Scientist: The target is a DUF1659 domain-containing protein from Bacillaceae, possibly one domain of it, and the binder is a nanobody. Residues are numbered straight along each chain as shown, not by an antibody scheme.
Target sequence: MAQTVAAATSLRIYFETGMNEKGDPIYKSKTLSNVKNSATADQLHQAAQAFGSLSEHPVNSVQRNDTFDVIA
Starting nanobody: DVQLVESGGGLVHPGGSLRLSCAASGRTSGTVMIGWFRQAPGKDREFVAAIFLALELTYYADSVQGRFTISRDNDKNSVYLQMNSLKPEDTAVYYCAAFAPNSFSDDPEYYIYWGRGTQVTVSS

Modelled complex:
């Protein structure tokens, strides 16, 4: 039976930095790499909130990205 | 509440080094992040470096990447900023800051707590 095993975790934080001429939001992102795969959603949310409180721009969204190894 | 005390500032020639310390005391349980900011006269306070404690993750402003290193003492809520290859542009008051809960209740609010700052002057 095959299984998946967590290999890498990163946290990407998107900031809304303005609007283009058509009125669409412009986003910039920051990525925190080498996050422990054991990090909880609460820890990641708190880290993003901490990062957002330091930023000149509001946090729009926060994404966790995981890479998994598939093994048998 | 968290109290923060910075030390280690001073006058140094360009290319020199300084090590800043930030001692956190009081209600330090649950602190999410400790970081360094700086403010030069007439400018906005800018981010320098941070360490996210539970994640064991460091993050740096582009202007200091490769020159500054943030670290912590495993036994204490103390954070250090090793500043190498200092430039006149690094001259500023350096502030320690903590993102931490205002209480240890079930649903605490989080605040940024600031130290009083320490002056770093890089002058030829």
């Amino acid at each position: 039976m095959a299984q998946t095993v967590a290999a890498a975790t990163s946290l990407r934080i998107y900031f809304e930095t303005g609007m283009n001429e058509k009125g669409d939001p412009i986003y910039k992102s920051k990525t925190l790499s080498n996050v422990k795969n054991s990090a909880t959603a609460d820890q990641l949310h708190q880290a993003a909130q901490a990062f957002g409180s330091l930023s000149e721009h509001p946090v729009n969204s926060v994404q966790r990205n995981d890479t998994f190894d598939v093994i048998a | 509440d968290v109290q923060l005390v910075e030390s280690g500032g001073g006058l140094v020639h360009p290319g020199g080094s300084l090590r800043l310390s930030c001692a956190a005391s009081g209600r330090t349980s649950g602190t999410v992040m400790i970081g360094w900011f700086r403010q030069a006269p007439g400018k906005d306070r800018e981010f320098v470096a941070a360490i996210f404690l539970a994640l064991e993750l460091t993050y740096y402003a582009d202007s200091v990447q490769g020159r500054f290193t943030i670290s912590r003492d495993n036994d204490k809520n103390s954070v250090y900023l090793q500043m190498n290859s200092l430039k006149p542009e690094d001259t500023a008051v350096y502030y320690c800051a903590a993102f931490a809960p205002n209480s240890f209740s079930d649903d605490p609010e989080y605040y940024i707590y600031w130290g009083r700052g320490t002056q770093v002057t890089v002058s030829s």
Where does the nanobody sit?

Colleague: On a helix running from the target's Q43 to L54, plus the neighbouring strand and loop, K30 to K36. The surface mixes greasy residues (L32, L44, A47, A50, F51, L54) with polar glutamines and two lysines, K30 and K36. All three CDRs of the binder touch it, and its E56 forms a salt bridge with the target's K36. These poses and effects are what a structure prediction model expects, not measurements, and real binding may differ.

Scientist: Start with CDR3. Is F99D likely to strengthen binding?

Colleague: No, the prediction is that it weakens it. F99 lies against the target's Q49, A50 and S53, and D99 has no reliably predicted place there. Aspartate is short and charged, so it probably cannot replace the ring's greasy surface. The starting design stays the running best.

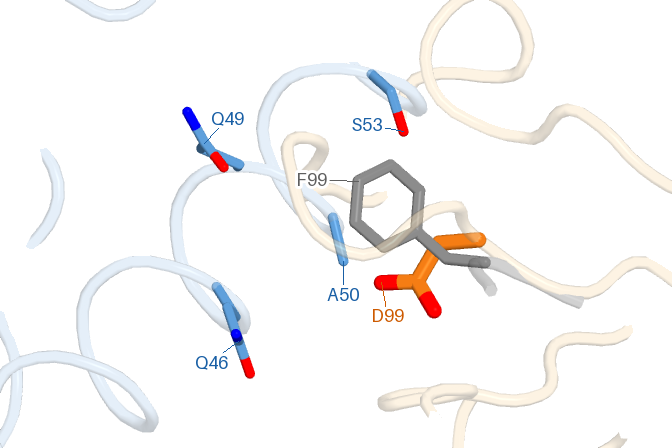
F99D laid onto the earlier design's pose, with the old side chain gray, the new one orange and the target's Q46, Q49, A50 and S53 blue. Dashes in these pictures mark polar contacts in a single prediction; the text goes by what most predictions agree on, which may be fewer bonds.

Scientist: Tell me if E109T, also in CDR3, compromises binding.

Colleague: It doesn't; predicted binding is about unchanged. Neither E109 nor T109 makes a steady contact with the target, which probably explains the small effect. The replacement is not kept.

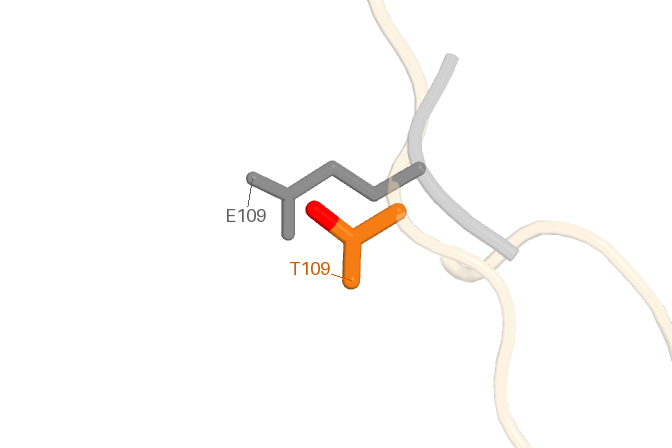
E109T, with no target residue close enough to be drawn.

Scientist: State whether M33G, in CDR1, is favourable or unfavourable for binding.

Colleague: Unfavourable, by prediction. M33 rests on the target's A50 and L54, and the model cannot settle G33 against them. Glycine has no side chain, so the likely cost is that greasy contact. The running best is unchanged.

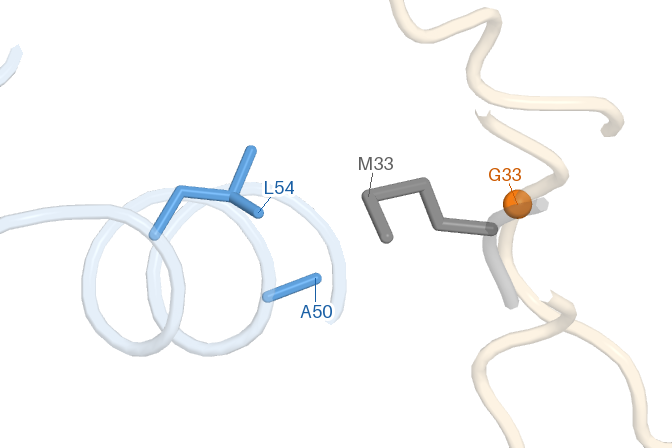
M33G beside the target's A50 and L54.

Scientist: Next, a triple mutant: L55E+L57I in CDR2 and Y110S in CDR3. Is it likely to strengthen binding?

Colleague: No, it is expected to weaken it. In the running best, L55 touches the target's L44, L57 covers L32, N34 and V35, and Y110 hydrogen-bonds to Q46. None of the three new residues is placed with confidence. A charge at 55 and a small polar group at 110 both look like poor substitutes, but this mutant can't divide the blame. It is dropped.

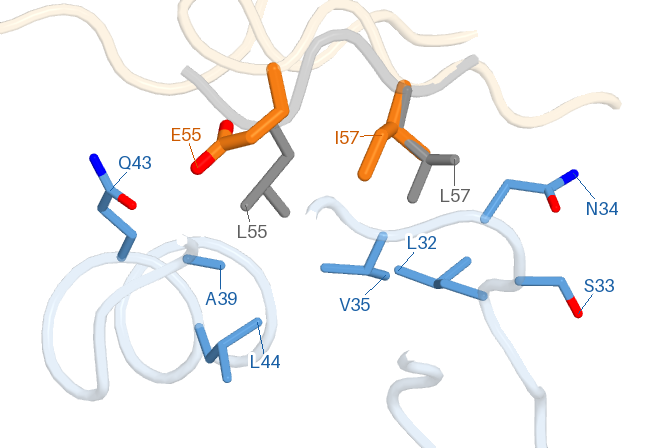
L55E and L57I laid onto the earlier design's pose, near the target's L32, S33, N34, V35, A39, Q43 and L44.

Scientist: Tell me if F52L+Y110Q compromises binding.

Colleague: Yes, predicted binding is compromised. F52, in CDR2, packs against the target's A47 and F51, while Y110 bonds to Q46; both contacts become uncertain. Each replacement removes an aromatic ring, a plausible cause, though their shares can't be separated. The running best stands.

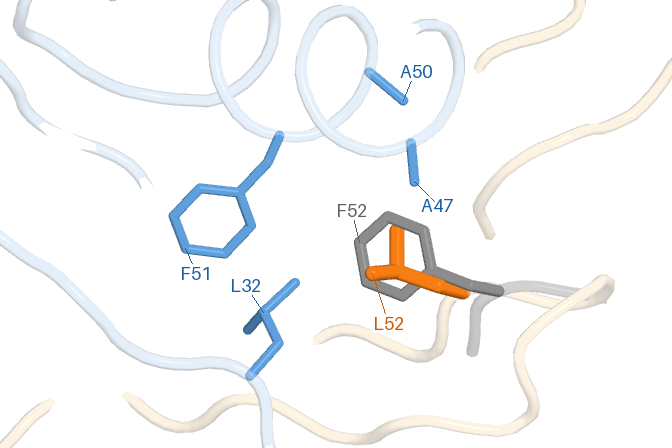
F52L near the target's L32, A47, A50 and F51.

Scientist: State whether Y110D, on its own, is favourable or unfavourable for binding.

Colleague: Unfavourable, according to the model. Y110's hydrogen bond to the target's Q46 is no longer reliably predicted, and D110 gains no dependable contact instead. Here the loss belongs to position 110 alone, perhaps because aspartate swaps a broad ring for a short charge. It is not carried forward.

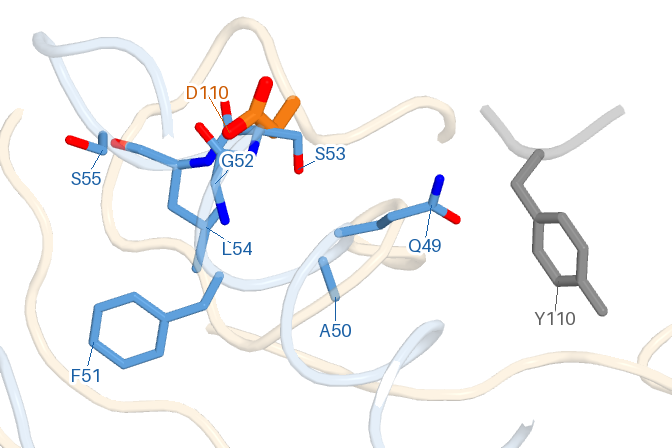
Y110D laid onto the earlier design's pose, near the target's Q49, A50, F51, G52, S53, L54 and S55.

Scientist: Back to position 99. Is F99R likely to strengthen binding?

Colleague: No, it is probably neutral. R99 still covers the target's Q49 and A50, though not S53, which I112 also releases. Elsewhere, L55 gains V35 and a backbone-to-backbone hydrogen bond with K36, and Y59 reaches K30. Arginine is charged like aspartate but much longer, which may let it keep some of the phenylalanine's contact. The running best keeps F99.

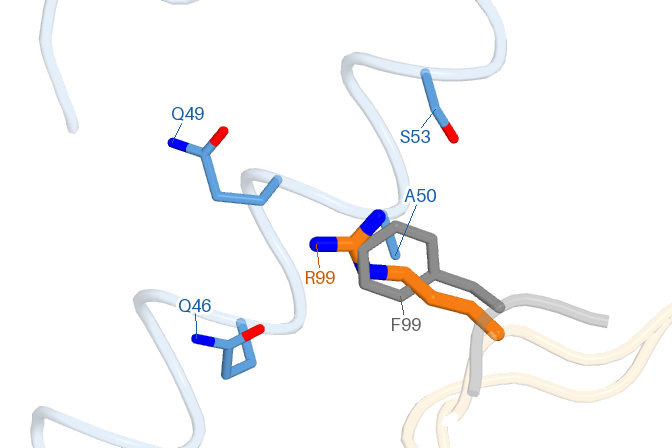
F99R near the target's Q46, Q49, A50 and S53.

Scientist: Tell me if L55P compromises binding.

Colleague: Yes, the model expects weaker binding. L55's contact with the target's L44 is lost from the confident picture. Proline is nonpolar too, so greasiness alone seems not to be enough; its rigid ring may not suit this stretch of CDR2. L55 remains.

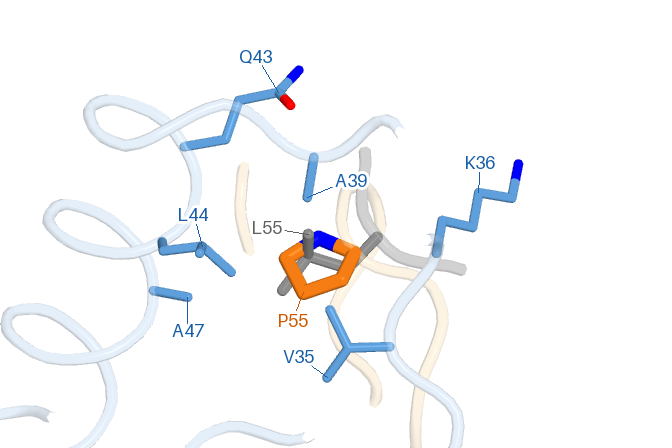
L55P near the target's V35, K36, A39, Q43, L44 and A47.

Scientist: State whether A54V+F99V+Y110F is favourable or unfavourable for binding.

Colleague: Favourable, and plainly so in the prediction. V54, in CDR2, still touches the target's Q43. V99 now meets A50 and L54, while F110 gives up the bond to Q46 and covers Q49, A50 and S53. M33 and F47 also gain F51, and Y59 gains K30, though E56's packing on K36 is lost. More nonpolar contact along the helix may explain the gain, but no single replacement can claim it. All three carry forward.

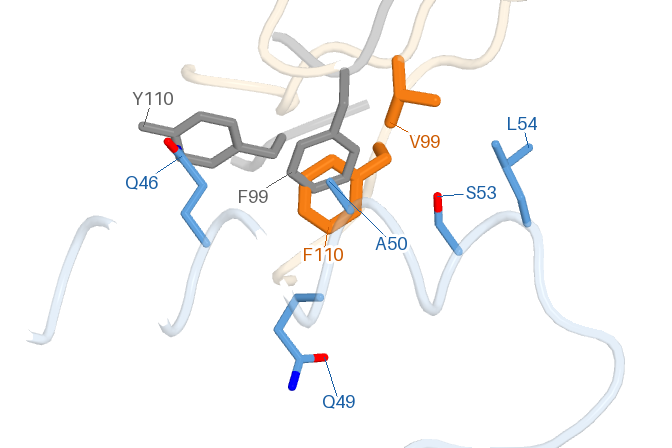
F99V and Y110F near the target's Q46, Q49, A50, S53 and L54.

Scientist: On that new running best, is L57N likely to strengthen binding?

Colleague: No, it probably weakens it by a large margin. L57 covers the target's L32, N34 and V35, and N57 has no confident position there. Asparagine's polar end is probably a poor partner for L32 and V35. L57 stays.

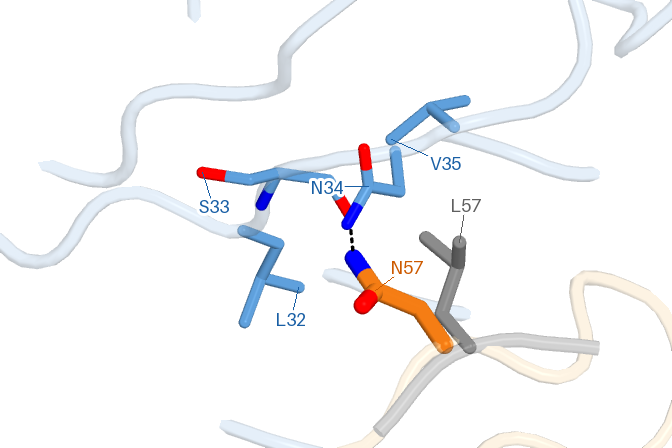
L57N near the target's L32, S33, N34 and V35.

Scientist: Tell me if L55E, this time alone, compromises binding.

Colleague: Yes, severely, by prediction. L55 now touches the target's Q43, L44 and A47, and E55 holds none of them reliably. This mutant isolates the replacement: a charge here probably sits badly against L44 and A47. The running best is unchanged.

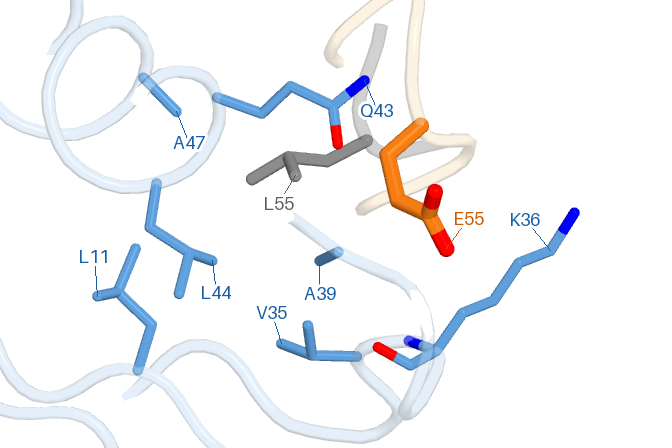
L55E laid onto the earlier design's pose, near the target's L11, V35, K36, A39, Q43, L44 and A47.

Scientist: State whether Y59I, in CDR2, is favourable or unfavourable for binding.

Colleague: Unfavourable, the model suggests. I59 keeps the target's K30, L32 and F51 but loses T31. Nearby, V54 leaves Q43, L55 leaves A47 and L57 leaves N34. A new salt bridge from the binder's D62 to K30, a backbone hydrogen bond from Y60 to K30 and a V32 contact with A50 don't make up for it. Isoleucine is smaller and lacks the aromatic ring, which may be the cost. Y59 is retained.

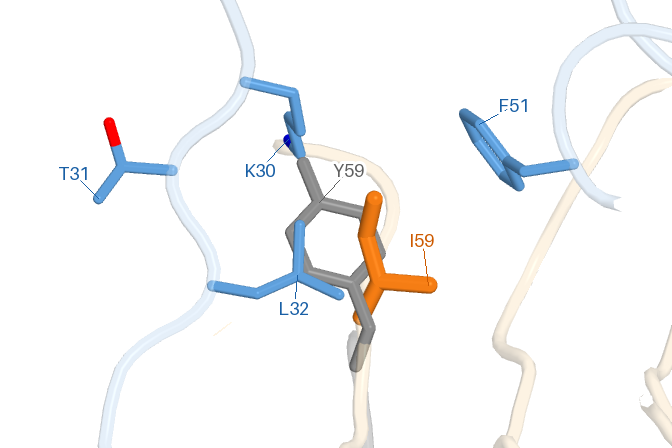
Y59I near the target's K30, T31, L32 and F51.

Scientist: Is L55I+P108Y likely to strengthen binding?

Colleague: Yes, that is the prediction. I55 keeps L55's contacts with the target's Q43, L44 and A47. P108, in CDR3, touches nothing steadily, whereas Y108 reaches H45 and Q49. E56 regains its packing on K36 and W114 meets L54, while V32 loses Q46. The tyrosine's added contact is a plausible source, but the pair was tried together. Both join the running best.

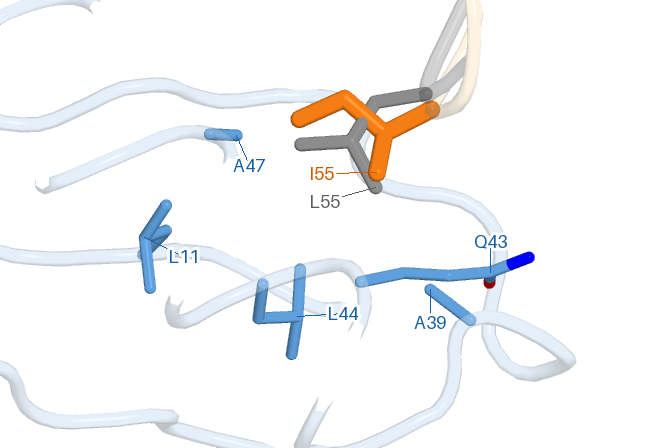
L55I near the target's L11, A39, Q43, L44 and A47.

Scientist: Tell me if F52P+Y108N compromises binding.

Colleague: Yes, and the predicted loss is large. F52 packs on the target's L32, A47 and F51, and Y108 on H45 and Q49; neither new residue is confidently placed. Both rings go at once, so their shares stay unknown. F52 and Y108 remain.

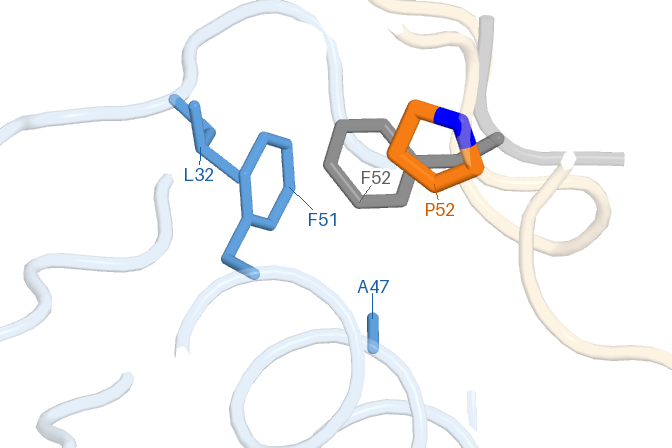
F52P near the target's L32, A47 and F51.

Scientist: State whether L57T is favourable or unfavourable for binding.

Colleague: Favourable, by prediction. T57 keeps the target's L32 and V35, and its side chain adds a hydrogen bond to the backbone of S33. I55 also gains V35 and a backbone-to-backbone hydrogen bond with K36, and V32 regains Q46, while W114 loses L54. Threonine carries both a methyl and a hydroxyl, which may suit this mixed spot better than asparagine does. T57 carries forward.

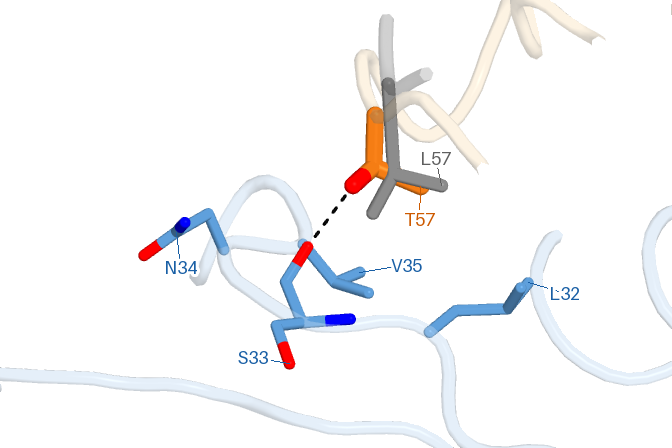
L57T near the target's L32, S33, N34 and V35.

Scientist: Is M33L likely to strengthen binding?

Colleague: Yes, it is expected to. M33 touches the target's F51 and L54; L33 keeps both and adds A50. Leucine stays greasy, and its shape may simply fit better here. It enters the running best.

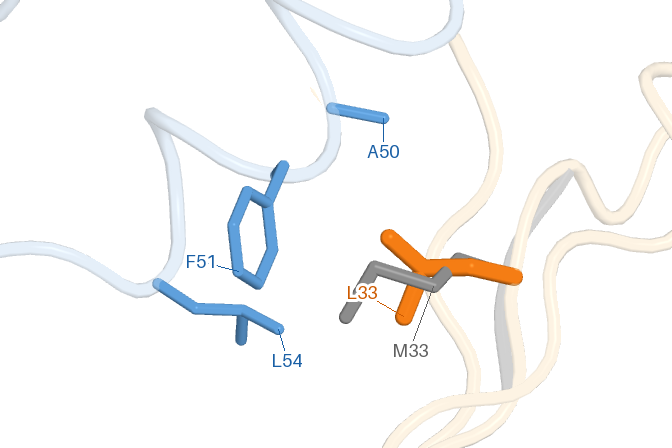
M33L near the target's A50, F51 and L54.

Scientist: Tell me if I55L compromises binding.

Colleague: No, predicted binding stays intact, about level with the running best. L55 keeps the target's V35, Q43, L44 and A47 and the backbone bond with K36, losing only A39. The two side chains are similar in size and greasiness, which fits the result. I55 is kept.

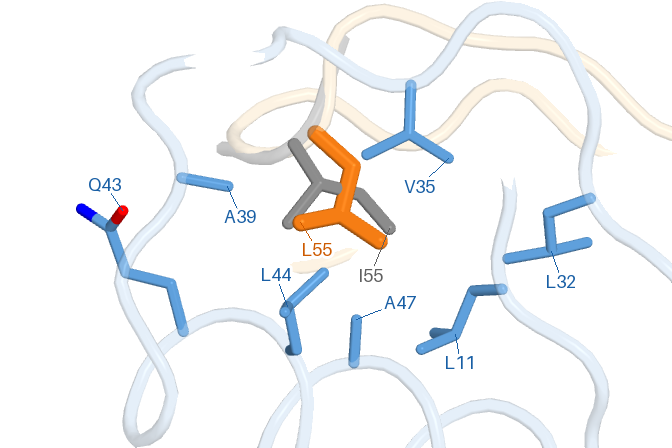
I55L near the target's L11, L32, V35, A39, Q43, L44 and A47.

Scientist: Which design leads overall?

Colleague: The one carrying M33L, A54V, L55I, L57T, F99V, P108Y and Y110F. It is predicted to be far better than the start, with a confidently modelled interface.
Best design: DVQLVESGGGLVHPGGSLRLSCAASGRTSGTVLIGWFRQAPGKDREFVAAIFLVIETTYYADSVQGRFTISRDNDKNSVYLQMNSLKPEDTAVYYCAAVAPNSFSDDYEFYIYWGRGTQVTVSS

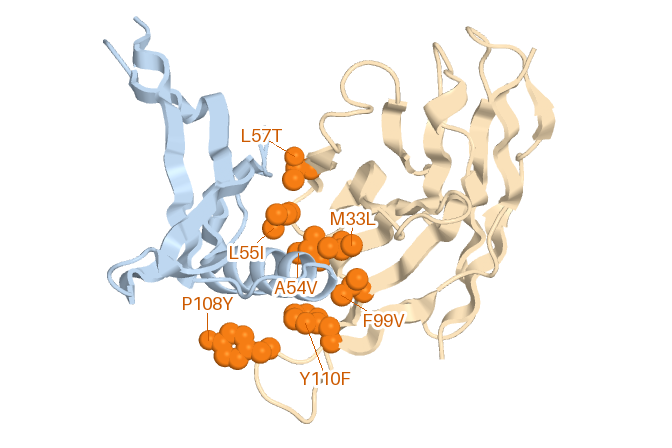
The whole final complex, target pale blue and binder pale orange, with the side chains that differ from the start as orange spheres.

Scientist: So what does this target want from a binder?

Colleague: The predictions favor a greasy, partly aromatic surface against the helix, with polar groups only where they find a partner.

In CDR1, position 33 favors leucine over methionine, and glycine does poorly. In CDR2, position 55 wants leucine or isoleucine; glutamate and proline both fail. Position 57 favors threonine, which pairs nonpolar contact with a hydrogen bond, while asparagine is costly. Tyrosine beats isoleucine at 59. Phenylalanine at 52 looks valuable, though its replacements were only tried alongside others. E56 was never changed, but its salt bridge with the target's K36 seems worth keeping.

In CDR3, position 99 accepts phenylalanine or arginine about equally, and valine appears in the winning triple; aspartate is the one to avoid. Position 110 favors an aromatic residue and, again, not aspartate. Phenylalanine there, like tyrosine at 108, arrived with other replacements, so its own contribution remains uncertain.